# Side-chain swaps in a minibinder against a bacterial glycosyl transferase

The target was a bacterial glycosyl transferase, or possibly one domain of it, and the binder was a 92-residue minibinder with four helices and a C-terminal tail.

Target sequence: MYLRSNPLLYFFGFMQNFCTLFNSFYLSRGLAMYYSLLKQTTDFHLYIFAFDDACHEILLRLRLSNATVISLPEFETPELLAVKTNRTQGEYCWTCTSSTVWHCIHSYNLDHCTYVDADLLFFSDPKVLTDEMGENSVLITSHRYSQEYDQSELSGIYCVQFVTFKNTEAGLKVLDWWRRACLDWCFNRFENGKFGDQKYLDDWTTRFEEVHVLKHLGGGVAPWNSKDYTYKCNEGTVWVSGCESTKLPLVFYHFHDFRYCENRSFRFTAEQYFLPKEVINFIYIPYVKAIQNAEYQIRIIDKKAVFHENPLLLKWIKVSLTRHIHFLITGSYKNYFRQSKF

Starting binder sequence: SVGHVTDDDFKKLVKQLMRDFGLTEDEAKKLVRRVIKFFRKLMREGVTAQEIKDIVDALRGLAKNEEQMIALRRWMNTFMNSFFRDPNNMYH

The site had three parts. The target helix carrying Ile325 and Ile329 offered a largely hydrophobic face to binder helices 2, 3 and 4. A more polar stretch from target Gln147 to Leu154, together with the loop from Asn188 to Asn192, met binder helices 1 and 4. The binder's tail reached a pocket lined by target Tyr26, Trp94 and Asp117.

All structures and effects described here were computed by structure prediction, and none was measured. A script chose each swap and applied it to the template, meaning the best design up to that point.

## 1. N89S

For this binder, N89S was predicted to be binding-neutral. Asn89, in the binder's tail, only grazed target Tyr26, Gly90 and Trp94, and the smaller serine still brushed the last two. Binder Asp86 lost its salt bridge with target Arg259 at no evident cost. Exchanging two small polar residues probably mattered little where contact was so light, and the starting design remained the template.

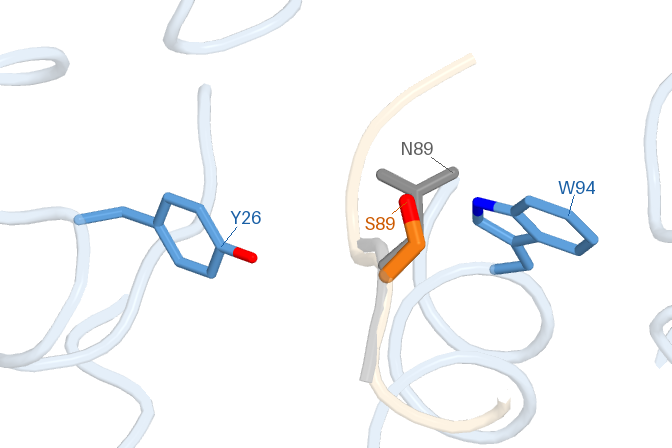
Binder swap N89S beside target Tyr26 and Trp94, with the old side chain in gray, the new one in orange and target residues in blue. These views use one predicted model apiece and draw its polar contacts as dashes; some don't hold up in repeat predictions, and the text doesn't count them.

## 2. K12R

K12R yielded a binder that was modelled to grip the target about as firmly as the template did. On binder helix 1, Lys12 formed a salt bridge with target Glu153. Arginine kept the positive charge but lay against target Leu154 instead. The new packing may have offset the lost ion pair, and the swap was not kept.

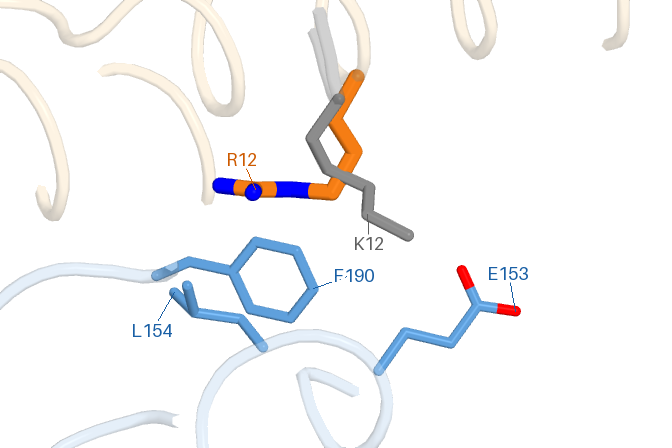
K12R on the binder, with target Glu153, Leu154 and Phe190.

## 3. R74K

With R74K applied, predicted binding was maintained. Arg74, on binder helix 4, hydrogen-bonded to the backbone of target Gln147, rested against Asp150 and bonded to Gln151 through its own backbone. Lysine preserved the charge with fewer hydrogen-bond donors, but its placement was too uncertain to show which contacts survived. The template stayed as it was.

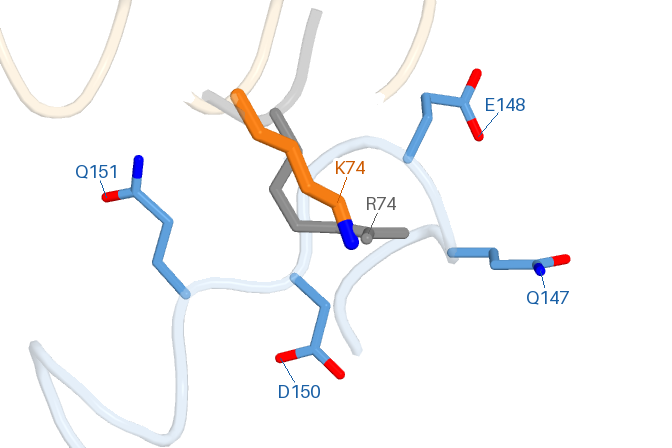
R74K on the binder, near target Gln147, Glu148, Asp150 and Gln151.

## 4. R44I

Computed binding stayed put with R44I. Arg44, on binder helix 2, hydrogen-bonded to target Lys318 through its main chain, which in principle required no particular side chain. That could explain why losing the charge was tolerated, although the isoleucine could not be positioned reliably. The swap was set aside.

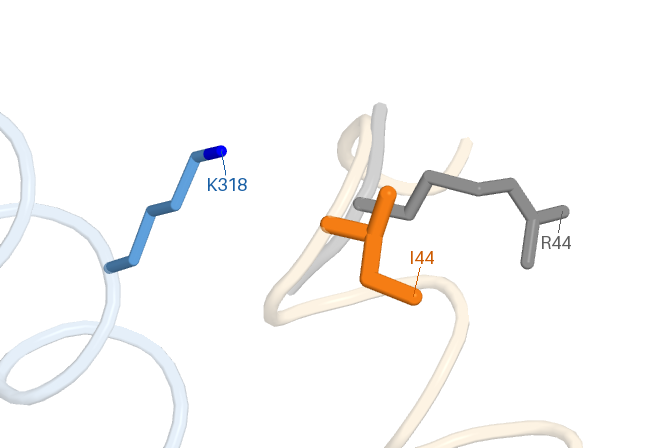
R44I on the binder, next to target Lys318.

## 5. M43Y

In predicted binding, the M43Y variant was essentially unchanged. Met43, on binder helix 2, lay against target Lys318 and also made a backbone hydrogen bond to it. The stiffer, aromatic tyrosine kept the bond but not the packing, and neighbouring binder Arg44 lost its own bond to Lys318. Those two contacts apparently contributed little, and the template kept methionine.

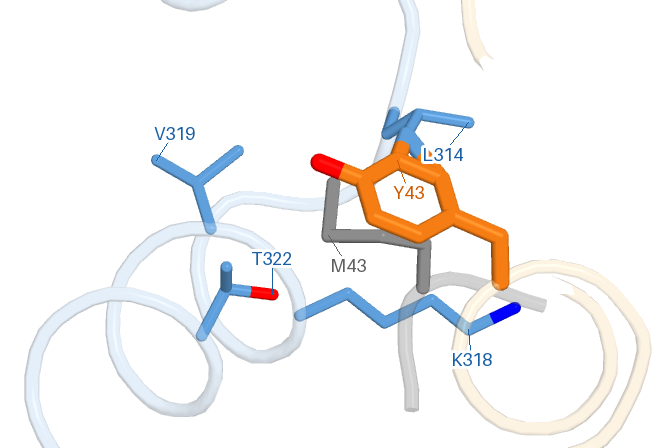
M43Y on the binder, with target Leu314, Lys318, Val319 and Thr322.

## 6. Y91H

Y91H was expected to leave the complex about as stable as before. Tyr91, in the binder's tail, hydrogen-bonded to the backbone of target Leu21 and nestled among Tyr26, Asp117, Ala118 and Asp119. The smaller histidine ring had no dependable modelled position, so the contacts did not explain why such a well-connected residue could be replaced. Tyrosine was retained.

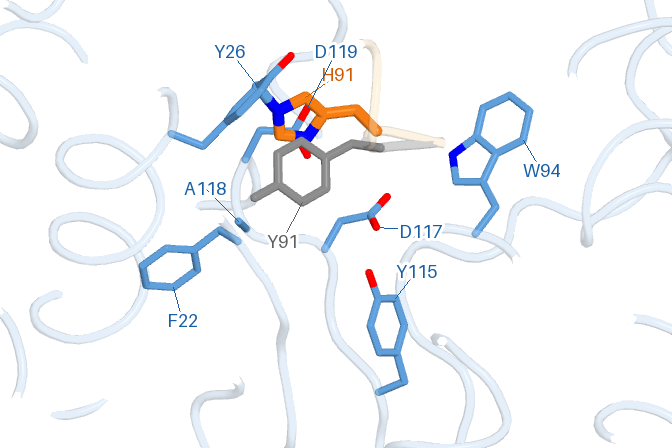
Y91H on the binder, among target Phe22, Tyr26, Trp94, Tyr115, Asp117, Ala118 and Asp119.

## 7. R74Q

For this binder, R74Q made no real difference to predicted binding. It put a neutral amide on helix 4 where arginine had engaged target Gln147, Asp150 and Gln151, and the glutamine's own contacts were uncertain. Together with R74K, the result suggested that neither arginine nor its charge was essential here. The swap was not carried forward.

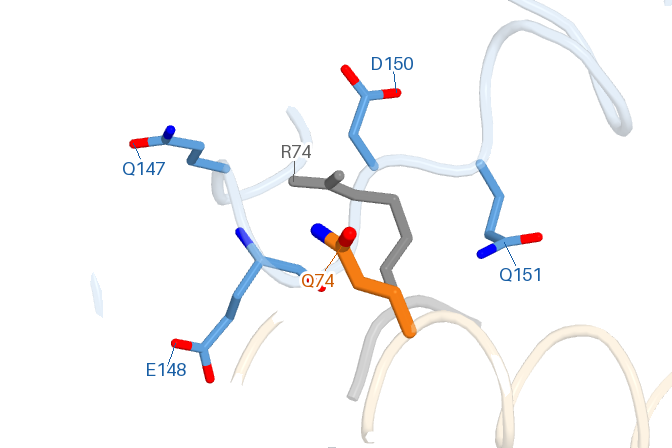
R74Q on the binder, alongside target Gln147, Glu148, Asp150 and Gln151.

## 8. T78I

T78I gave a binder predicted to hold the target about as tightly as the template. Thr78, on binder helix 4, hydrogen-bonded to target Gln151. Isoleucine had a similar branched shape but no hydroxyl, so that bond seemed dispensable, though the new arrangement could not be modelled with confidence. Threonine stayed in the template.

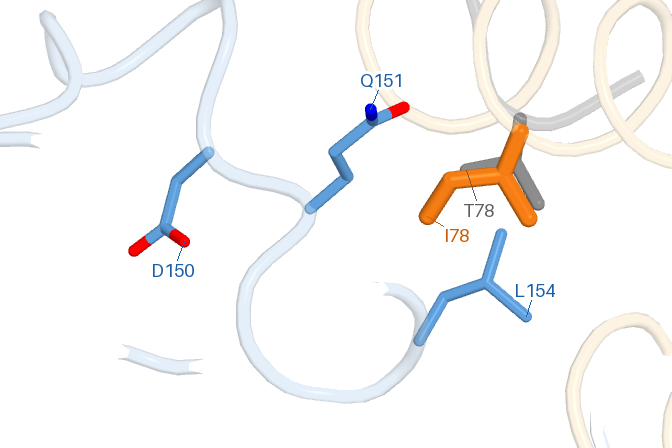
T78I on the binder, with target Asp150, Gln151 and Leu154.

## 9. I52M

With I52M in place, modelled binding held steady. Ile52, on binder helix 3, made a hydrophobic contact with target Ile325. Methionine, also nonpolar but more flexible, might have done the same job, but its position was unresolved in this variant. The swap was not adopted.

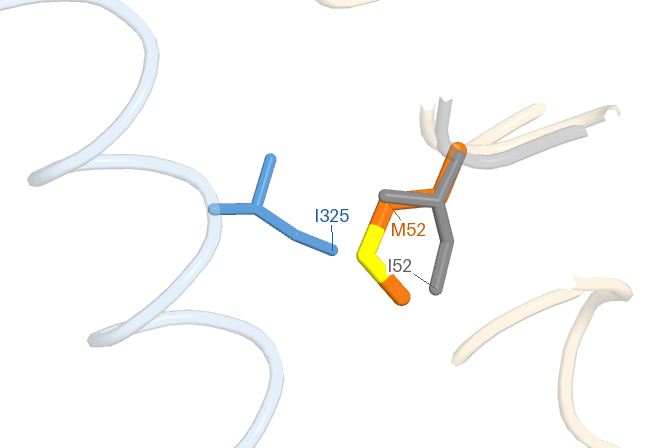
I52M on the binder, opposite target Ile325.

## 10. D9E

Predicted binding went up sharply with D9E. On binder helix 1, Asp9 had only skimmed target Leu154 and Phe190. Glutamate hydrogen-bonded to the backbone of Phe190 and packed against that residue as well. Since the charge was the same, the likely cause was reach, with one extra methylene bringing the carboxylate up to the target loop.

Nearby, binder Lys12 gained packing with target Leu154 and Phe190, and binder Thr78 with Leu154. On binder helix 2, Phe39 and Leu42 lost contact with target Thr322, and binder Arg44 lost its bond to target Lys318, but the gains evidently outweighed these losses. This variant became the template.

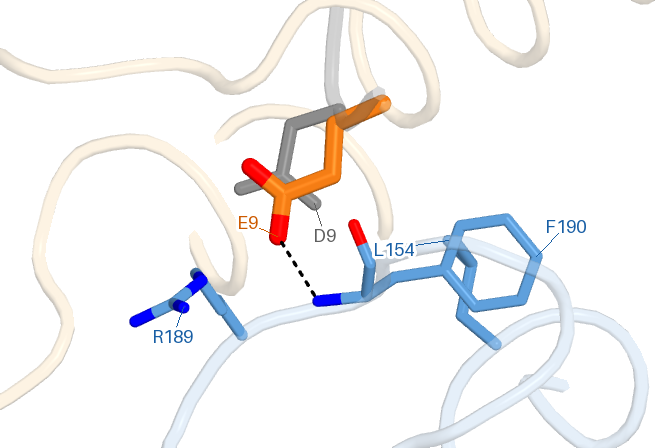
D9E on the binder, with target Leu154, Arg189 and Phe190.

## 11. L72Y

Binding-wise, the L72Y variant was predicted to match the new template. Leu72, on binder helix 4, sat against target Ile329, whereas the bulkier tyrosine made only glancing contact with Ile329 and Thr330. Binder Val56, Arg60 and Arg73 each lost a contact along target Leu328 to Thr330. Meanwhile, binder Leu42 gained packing with target Thr322 and Ile325, and binder Met80 with target His326. The shifts appeared to cancel, and leucine was kept.

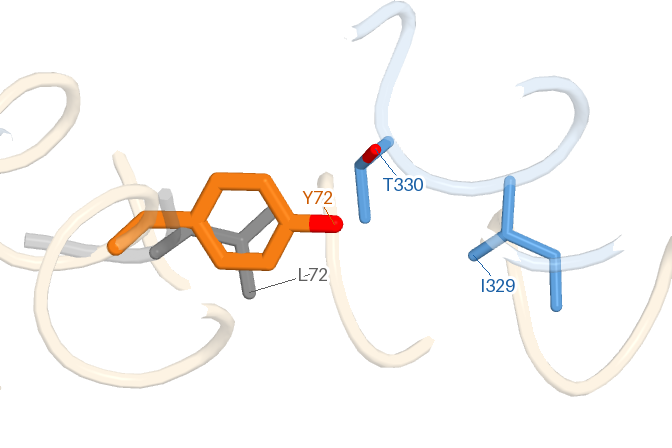
L72Y on the binder, beside target Ile329 and Thr330.

## 12. F38V

F38V was expected neither to strengthen nor to weaken the complex. Phe38, on binder helix 2, leaned on target Ile325, while the much shorter valine made no consistent target contact. Binder Phe39 and Leu42 regained their packing with target Thr322, perhaps compensating for the missing ring. The template was left alone.

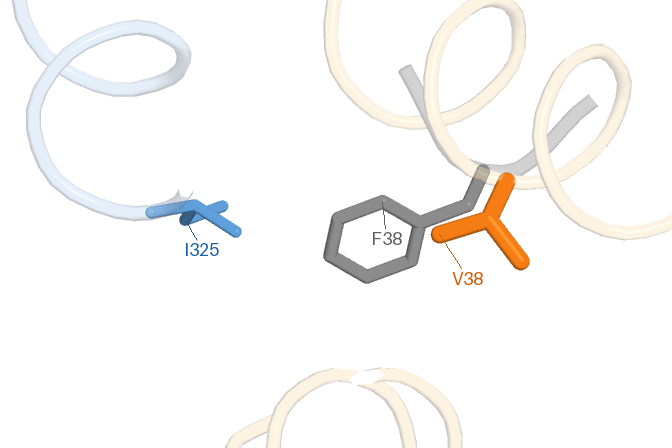
F38V on the binder, with target Ile325.

## 13. T78H

For this binder, T78H was predicted to hinder binding. In the template, Thr78 on helix 4 hydrogen-bonded to target Gln151 and packed against Leu154. Histidine still bonded to Gln151, packed against it and added a bond to the backbone of target Asp150, but gave up Leu154. Binder Phe39 and Leu42 also picked up target Thr322.

The added contacts therefore did not account for the result. Since isoleucine had been tolerated on the earlier template, one reading was that a compact, branched side chain fitted beside target Leu154 better than a polar ring. The swap was dropped.

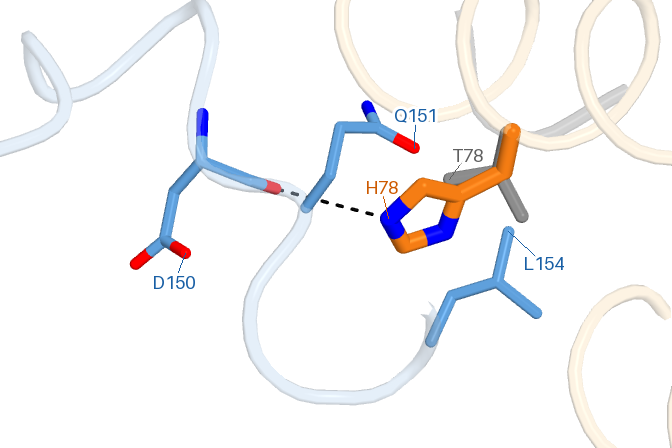
T78H on the binder, near target Asp150, Gln151 and Leu154.

## 14. I52M

I52M, now on the template carrying Glu9, yielded a binder with much the same computed grip. This time methionine could be placed, and it met target Ile325 as isoleucine had, consistent with either nonpolar side chain serving on helix 3. Binder Phe39 gained contact with target Thr322, and binder Asn77 a hydrogen bond to target His326, without net benefit. Isoleucine remained.

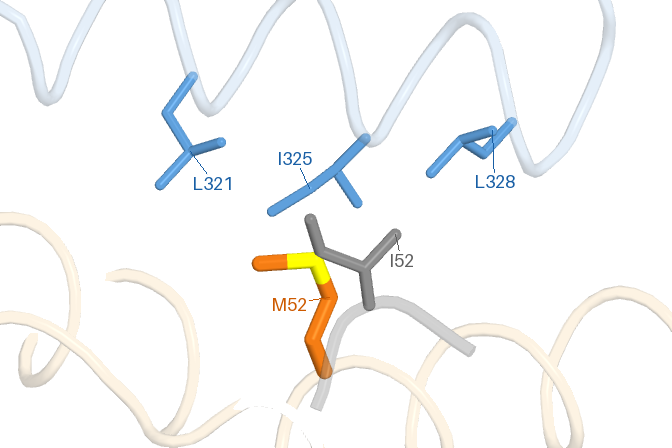
I52M on the binder, with target Leu321, Ile325 and Leu328.

## 15. N88D

With N88D applied, binding was predicted to be preserved. In the binder's tail, asparagine and aspartate alike only brushed target Tyr26, Gln89 and Gly90. The new negative charge presumably had no close partner to attract or repel, and the swap was not kept.

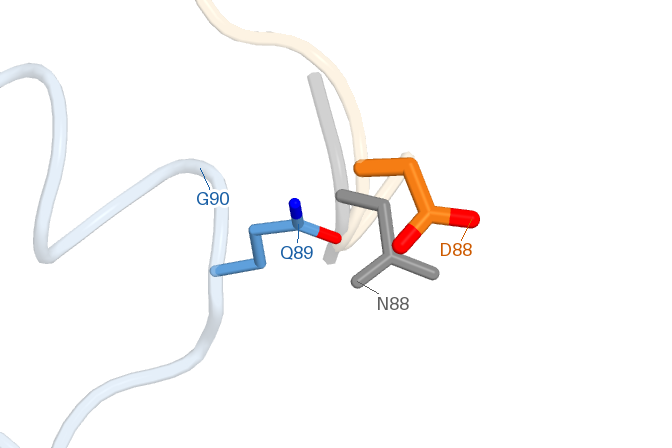
N88D on the binder, next to target Gln89 and Gly90.

## 16. K12L

Computed binding rose by a large margin with K12L. In this template, Lys12 on binder helix 1 lay against target Leu154 and Phe190, without the salt bridge it had made in the starting design. Leucine packed against target Glu153 and Leu154. Glu153 also gained a salt bridge from binder Lys15 and a hydrogen bond from binder Gln16, while the backbone of binder Thr78 bonded to target Gln151.

Position 12 thus seemed better suited to nonpolar packing, with its neighbours on the helix satisfying the target's carboxylate. That reading also fitted K12R, which had kept a long, charged side chain and brought no gain. This variant, carrying D9E and K12L, became the template.

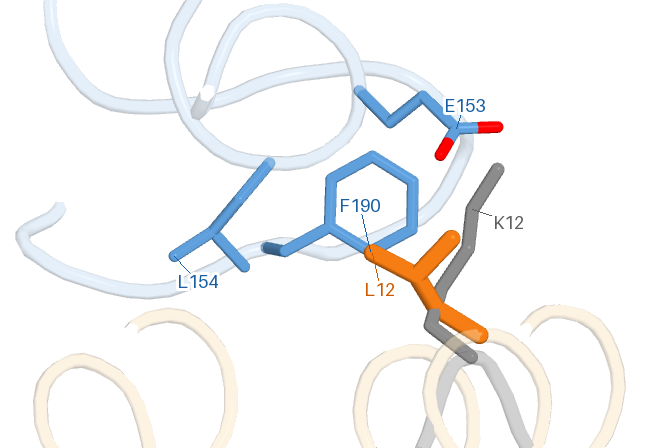
K12L on the binder, alongside target Glu153, Leu154 and Phe190.

## 17. E9W

In predicted binding, the E9W variant was impaired. Glu9, on binder helix 1, had both packed against target Phe190 and hydrogen-bonded to its backbone. Tryptophan, despite its size, barely reached Leu154 and Phe190, and binder Met69 also lost contact with target Thr330. Taken with the shorter aspartate, this suggested that the position needed a hydrogen-bond acceptor at a suitable distance, which bulk could not replace. Glutamate was retained.

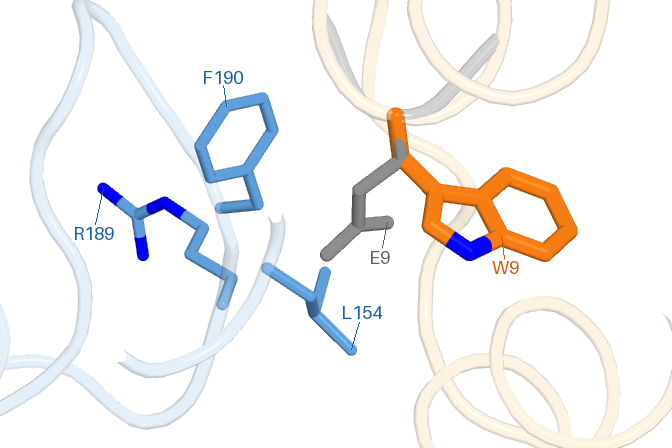
E9W on the binder, beside target Leu154, Arg189 and Phe190.

## The best design and what the predictions favor

The best design carried D9E and K12L. It was predicted to bind far better than the start, and its interface was modelled with confidence.

Final binder sequence: SVGHVTDDEFKLLVKQLMRDFGLTEDEAKKLVRRVIKFFRKLMREGVTAQEIKDIVDALRGLAKNEEQMIALRRWMNTFMNSFFRDPNNMYH

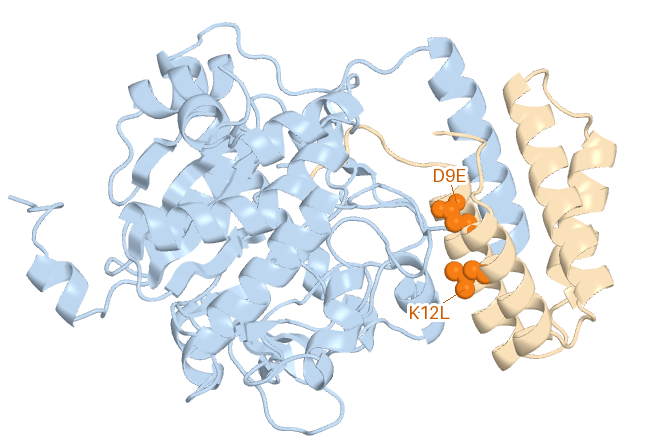
The whole final complex, with the target in pale blue, the binder in pale orange and the side chains changed by D9E and K12L as orange spheres.

The predictions most clearly favored two features of binder helix 1. One was glutamate at position 9, long enough to reach the backbone of target Phe190. The other was leucine at position 12 against target Glu153 and Leu154, with binder Lys15, Gln16 and Arg19 providing polar partners for Glu153.

Across the rest of the modelled interface, nonpolar binder residues at positions 38, 39, 42, 52, 56, 59, 72, 76 and 80 covered the target helix around Ile325 and Ile329. In the tail, binder Met90 and Tyr91 packed into the pocket, and His92 hydrogen-bonded to target Asp117 and Asp197. The swaps tried in these two regions were all neutral, but many positions went untested, so their needs could only be inferred from contacts. Facing target Gln151, binder position 74 accepted arginine, lysine or glutamine, and position 78 accepted the branched threonine or isoleucine.

The predictions argued against a short aspartate or a bulky tryptophan at binder position 9, a long positive side chain in place of leucine at position 12, and histidine at position 78, even though it added a hydrogen bond.